# Reshaping a minibinder for a DJ-1/PfpI family protein

The surface this binder covers is mostly helical, with hydrophobic patches set among charged side chains and bordered by loops and strands. It belongs to a DJ-1/PfpI family protein from the Sinorhizobium/Ensifer group. The binder is a three-helix miniprotein of 65 residues.

Target: MTKAMTNEPAEIGIVVHEEALMSAVYGLTDMFNVANLQSSEHHGTNAPQLRVSHWKLGQDGSVTRGFDSHPGLPAGTLSALILPPTLSVELQMKRDLREVSAWLQQRHAEGTVVSSVCGGAYLLAESGLVQGRALTTHWSHAEQIARRFPQVHVDTDKLMIDEGDIITTGGMMAWINLGLKMVDRFMGSTVMLATARFMVVDPGHASKVTTVSSPRAWIMAMR

Starting binder: SPFLKTYLGFAAIVYALPDEEERQQLFAMFRFYQQEYQAYKDAGDKEKAQEVFDRFLDDFEEAIQ

All structures and outcomes here are computational estimates, and none has been measured. A script picks the substitutions, always in the binder, and each candidate is compared with the baseline, the best design so far.

## Phe10 to Tyr, Ala11 to Asn

Q: What does added polarity do at these first-helix positions?

A: Computed binding goes down sharply. In the baseline, Phe10 only grazes target Trp218, and Ala11 grazes target Asp30. The candidate cannot be placed reliably, and the two effects cannot be separated.

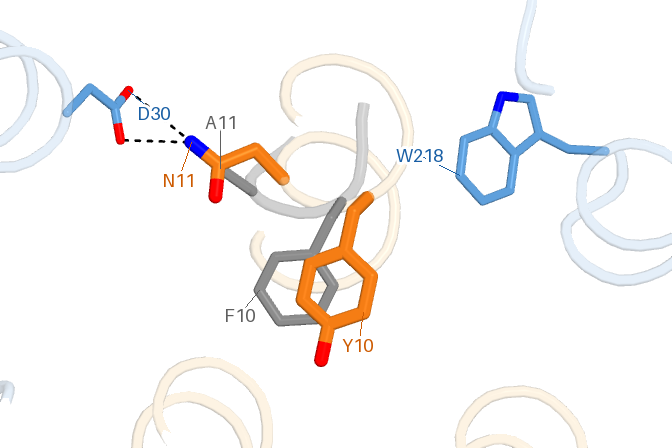
Phe10 to Tyr and Ala11 to Asn near target Trp218 and Asp30, with old side chains gray, new ones orange and target residues blue. Throughout, dashed lines are the polar contacts of just the one model drawn; the discussion ignores those that don't recur across predictions.

## Tyr7 to Arg, Tyr15 to Phe

Q: How does replacing these first-helix tyrosines fare?

A: The candidate is a far poorer predicted binder. Tyr7 hydrogen-bonds to target Asp30 and Asn33 and rests against Val34 and Leu37. Tyr15 also bonds to Asp30, using a hydroxyl that Phe lacks. With both replaced, no dependable arrangement emerges.

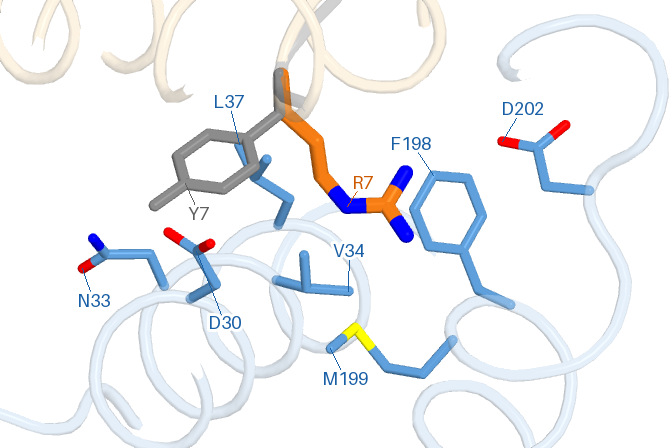
Tyr7 to Arg, overlaid on the earlier pose, near target Asp30, Asn33, Val34 and Leu37.

## Gln24 to Asn

Q: What follows from shortening this second-helix amide?

A: Computed binding goes up. Gln24 hydrogen-bonds to the backbone of target Asp68 and touches Phe67. Asn keeps both, adds a bond to the Gly66 backbone and meets Pro71, suggesting that the shorter amide fits this edge better. Although binder Ser1 and Arg31 lose hydrogen bonds, this becomes the baseline.

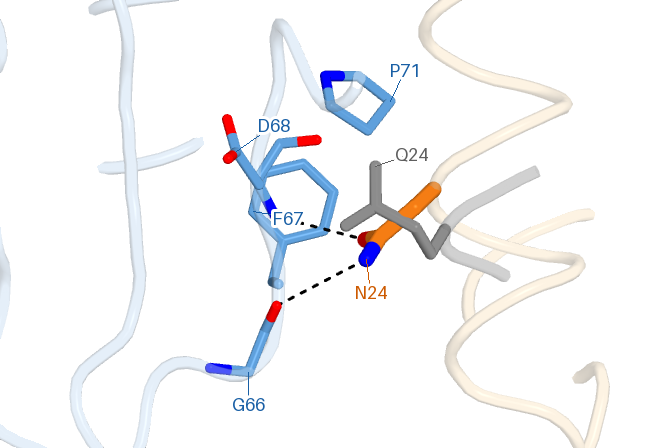
Gln24 to Asn near target Gly66, Phe67, Asp68 and Pro71.

## Gln38 to Glu

Q: How does an acid fare further along the second helix?

A: Computed binding goes down steeply, and the binder's position becomes uncertain. Gln38 hydrogen-bonds to the backbone of target Ser40 and lies against Gly44 and Thr45. Glu lacks the amide's hydrogen-bond donor and may be repelled by target Glu41.

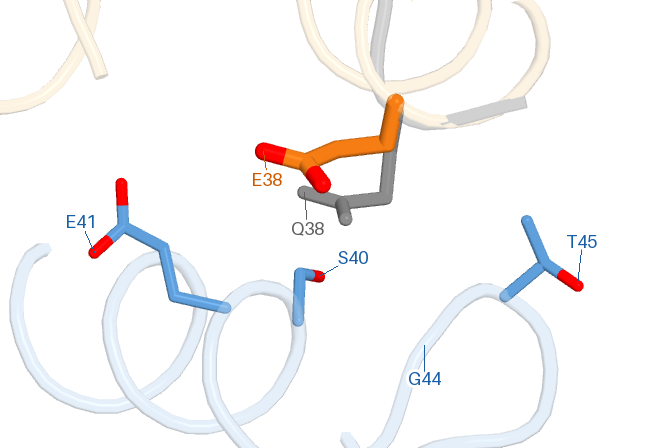
Gln38 to Glu near target Ser40, Glu41, Gly44 and Thr45.

## Tyr15 to Ile, Phe30 to Leu

Q: What happens when these aromatics become aliphatic?

A: The result is a much poorer predicted binder, without a trustworthy placement. Tyr15 contacts target Tyr26, Ser207 and Lys208 besides bonding to Asp30, while second-helix Phe30 covers target Leu37. Ile cannot make that bond and Leu offers less surface, so either could contribute.

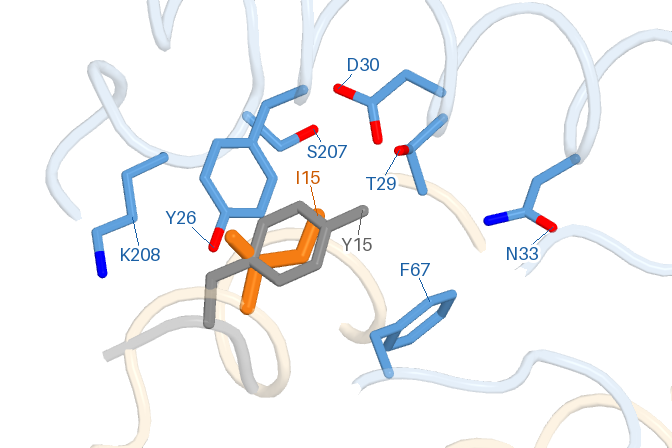
Tyr15 to Ile, overlaid on the earlier pose, near target Tyr26, Asp30, Ser207 and Lys208.

## Ala11 to Arg, Gln34 to Tyr

Q: What does extra bulk do at these positions?

A: Computed binding goes down heavily. Ala11 brushes target Asp30 and Ser207, and second-helix Gln34 leans on target Leu37. Crowding is plausible, but the modelled complex is too uncertain to show it.

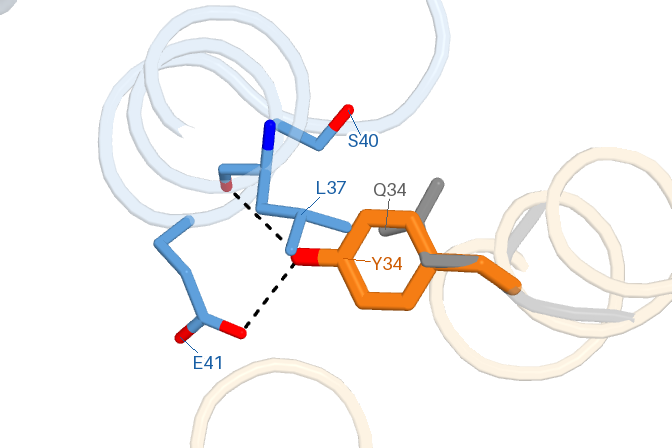
Gln34 to Tyr near target Leu37, Ser40 and Glu41.

## Gln38 to Lys

Q: How does a positive charge fare here?

A: It makes a poorer predicted binder. Lys keeps the bond to target Ser40 but leaves Gly44 and Thr45, and binder Asp42 loses its bond to the Thr45 backbone. Gln seems to seat this loop better.

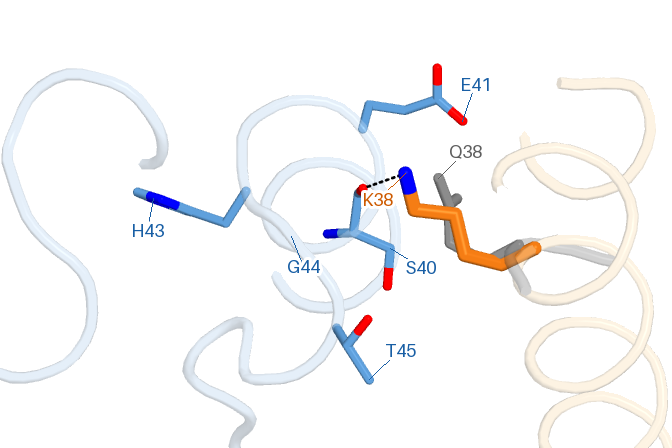
Gln38 to Lys near target Ser40, Gly44 and Thr45.

## Thr6 to Ala, Arg31 to Gly

Q: What comes of trimming side chains on the first and second helices?

A: Computed binding goes down a long way. Thr6 touches target Trp218 and Met222, whereas Ala reaches only Trp218. Gly gives up Arg31's contact with target His70 and may also loosen the helix. Their shares of the loss are unknown.

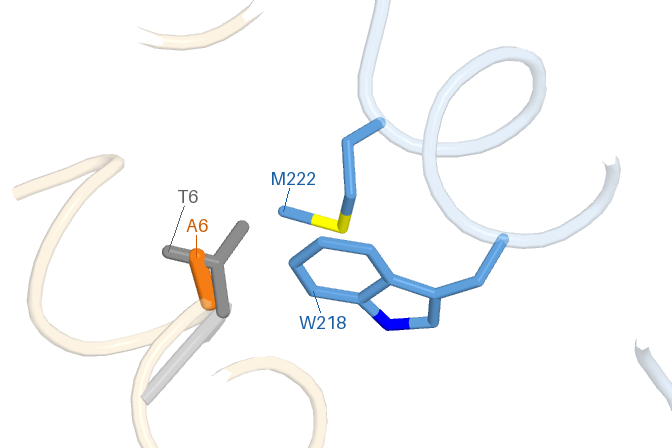
Thr6 to Ala near target Trp218 and Met222.

## Tyr15 to Ile, Arg31 to His

Q: How does Ile15 fare with a different partner substitution?

A: This is a far poorer predicted binder, with no reliable placement. Ile cannot bond to target Asp30, and His is shorter than the Arg that reaches target His70. Ile15 features in both losing pairs, but is never tested alone.

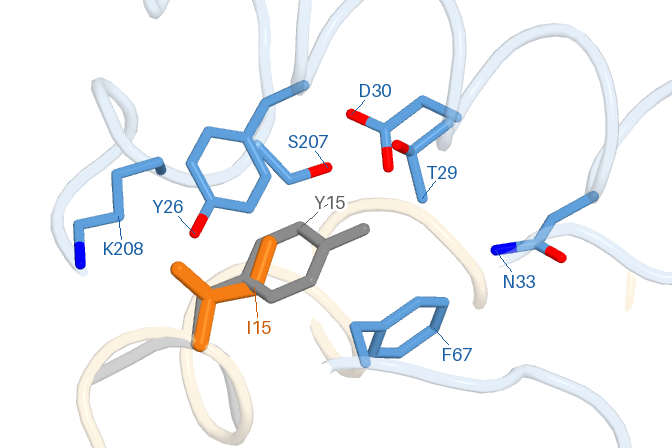
Tyr15 to Ile, overlaid on the earlier pose, near target Tyr26 and Asp30.

## Gln34 to Glu

Q: What happens when this amide becomes an acid?

A: Computed binding goes down drastically, leaving the complex poorly defined. Gln34 lies against target Leu37. Glu has nearly the same shape, so the likely cost is a charge beside a hydrophobic side chain.

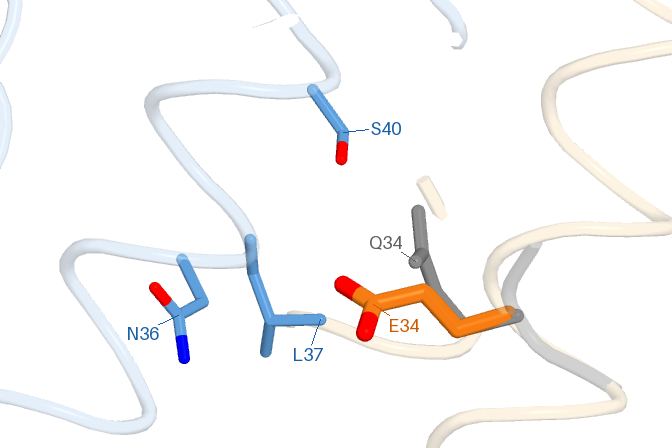
Gln34 to Glu, overlaid on the earlier pose, near target Asn36, Leu37 and Ser40.

## Phe10 to His

Q: What does a smaller, polar ring do here?

A: It gives a much poorer predicted binder that finds no convincing position. Phe10's faint contact with target Trp218 hardly explains this. Perhaps the ring supports the binder's own fold.

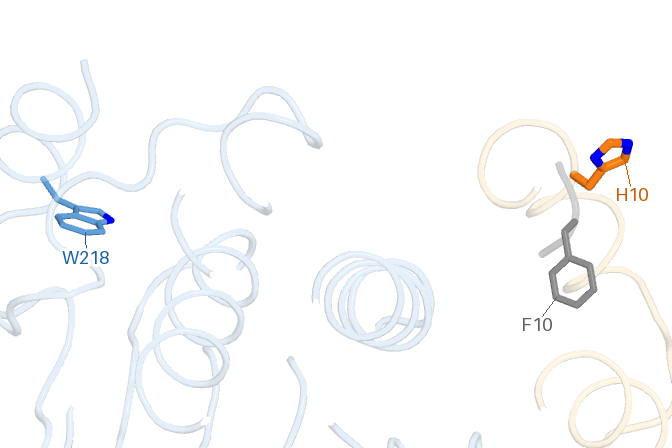
Phe10 to His near target Trp218.

## Phe10 to Leu

Q: And a nonpolar side chain without a ring?

A: Computed binding goes down, though less than with His. Leu still skims target Trp218, and binder Ala12 gains contact with target Val209, so contacts do not explain the decline. Both size and hydrophobicity may matter here.

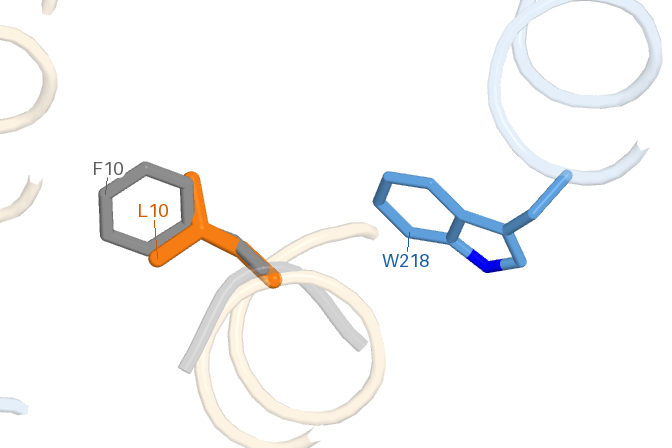
Phe10 to Leu near target Trp218.

## Tyr7 to Arg

Q: What does this substitution do alone?

A: Computed binding goes down sharply, with no credible placement. Arg could in principle pair with target Asp30, but Tyr combines bonds to Asp30 and Asn33 with a ring against Val34 and Leu37. This mixed site appears to need both.

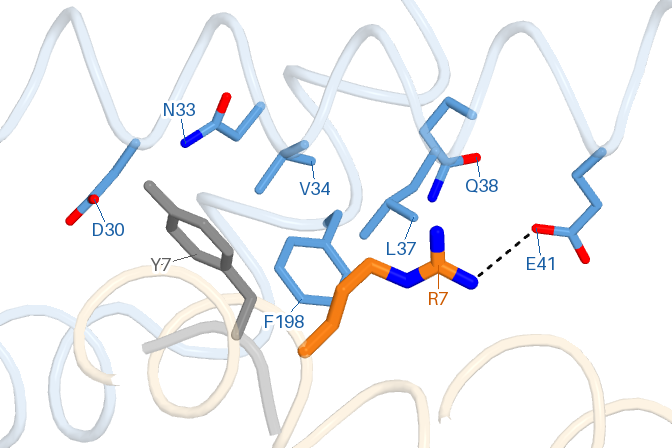
Tyr7 to Arg near target Asp30, Asn33, Val34 and Leu37.

## Phe3 to His, Leu57 to Ile

Q: How do these first- and third-helix substitutions fare together?

A: They yield a far poorer predicted binder whose position is unresolved. Phe3 only brushes target Leu37, while Leu57 nestles against target Ile219, Met222 and Arg223. His adds polarity and Ile branches nearer the backbone, and either might disturb the fit.

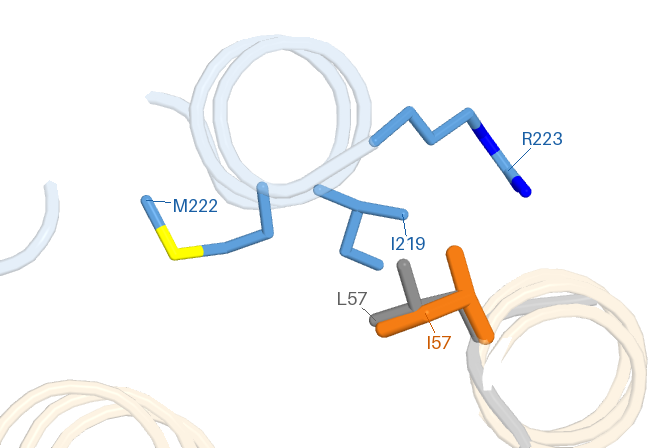
Leu57 to Ile, overlaid on the earlier pose, near target Ile219, Met222 and Arg223.

## Tyr15 to Arg, Glu22 to Lys

Q: What does added positive charge do at these positions?

A: The candidate is a better predicted binder and becomes the baseline. Arg15 keeps contact with target Tyr26 and turns Tyr's hydrogen bond to Asp30 into a salt bridge, though it leaves Ser207 and Lys208. Binder Leu8 now meets Asp30, while Asn24 loses its bond to target Asp68. Second-helix position 22 makes no lasting target contact either way. The salt bridge is a plausible cause, but neither substitution is tested alone.

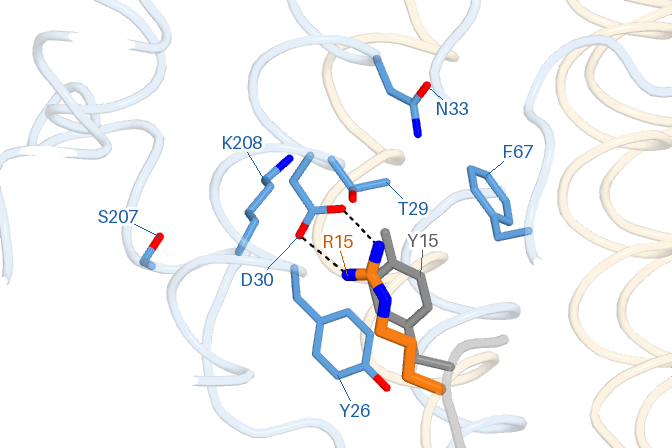
Tyr15 to Arg near target Tyr26, Asp30, Ser207 and Lys208.

## Phe32 to Asn, Gln38 to Arg

Q: How does this second-helix pair fare?

A: Computed binding goes down. Arg38 keeps Gln's contacts with target Ser40 and Thr45 and adds a salt bridge to Glu41, while binder Leu4 loses touch with target Gln38. Position 32 has no stable target contact before or after, so the cause is unclear.

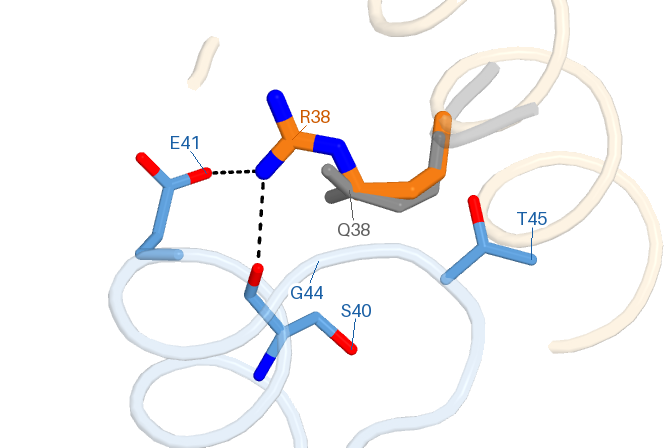
Gln38 to Arg near target Ser40, Glu41 and Thr45.

## Gln38 to Arg

Q: What does Arg38 do with Phe32 retained?

A: Again it is a poorer predicted binder. Arg pairs with target Glu41 but leaves Ser40 and Thr45, and binder Lys41 loses its own bridge to Glu41. The new ion pair apparently does not make up for replacing Gln.

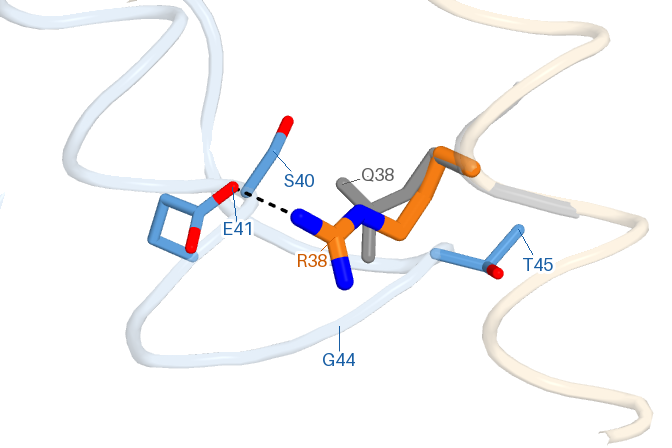
Gln38 to Arg near target Ser40, Glu41, Gly44 and Thr45.

## The final design

The best design carries Gln24 to Asn, Tyr15 to Arg and Glu22 to Lys. It is a far better predicted binder than the start, with a confidently modelled interface.

Final binder: SPFLKTYLGFAAIVRALPDEEKRNQLFAMFRFYQQEYQAYKDAGDKEKAQEVFDRFLDDFEEAIQ

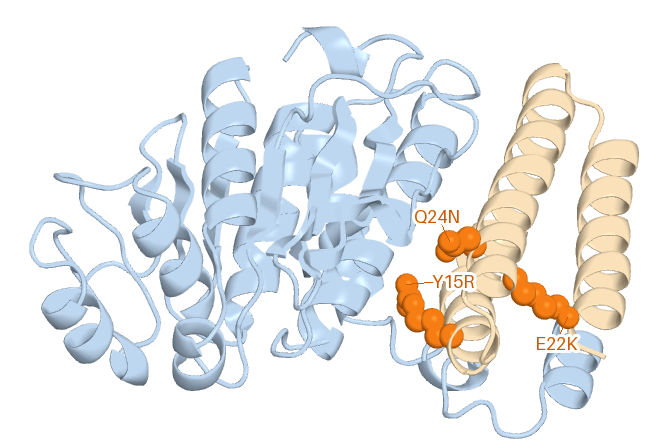
The final complex, with the target pale blue, the binder pale orange and the changed side chains as orange spheres.

## What this target wants

Around target Asp30, the predictions favor binder Tyr7, with its ring and hydroxyl, and Arg15, as tested alongside Lys22. They favor neutral amides along the second helix: Asn24 by target Phe67, Gln34 on Leu37, and Gln38 by Ser40 and Thr45.

In the model, binder Leu4, Leu8 and Phe30 cover the hydrophobic patch of target Leu37 and Phe198. Binder Thr6, Ile13, Leu57 and Phe60 cover the helix bearing Trp218, Ile219 and Met222. Salt bridges join binder Glu20 to target Lys56, Lys41 to Glu41, and Asp58 and Glu61 to Arg223. Most of these positions are not tested individually.

On the binder, the predictions argue against Arg at position 7, an acid at 34, either charge at 38, and replacing Phe10, however little of the target it touches.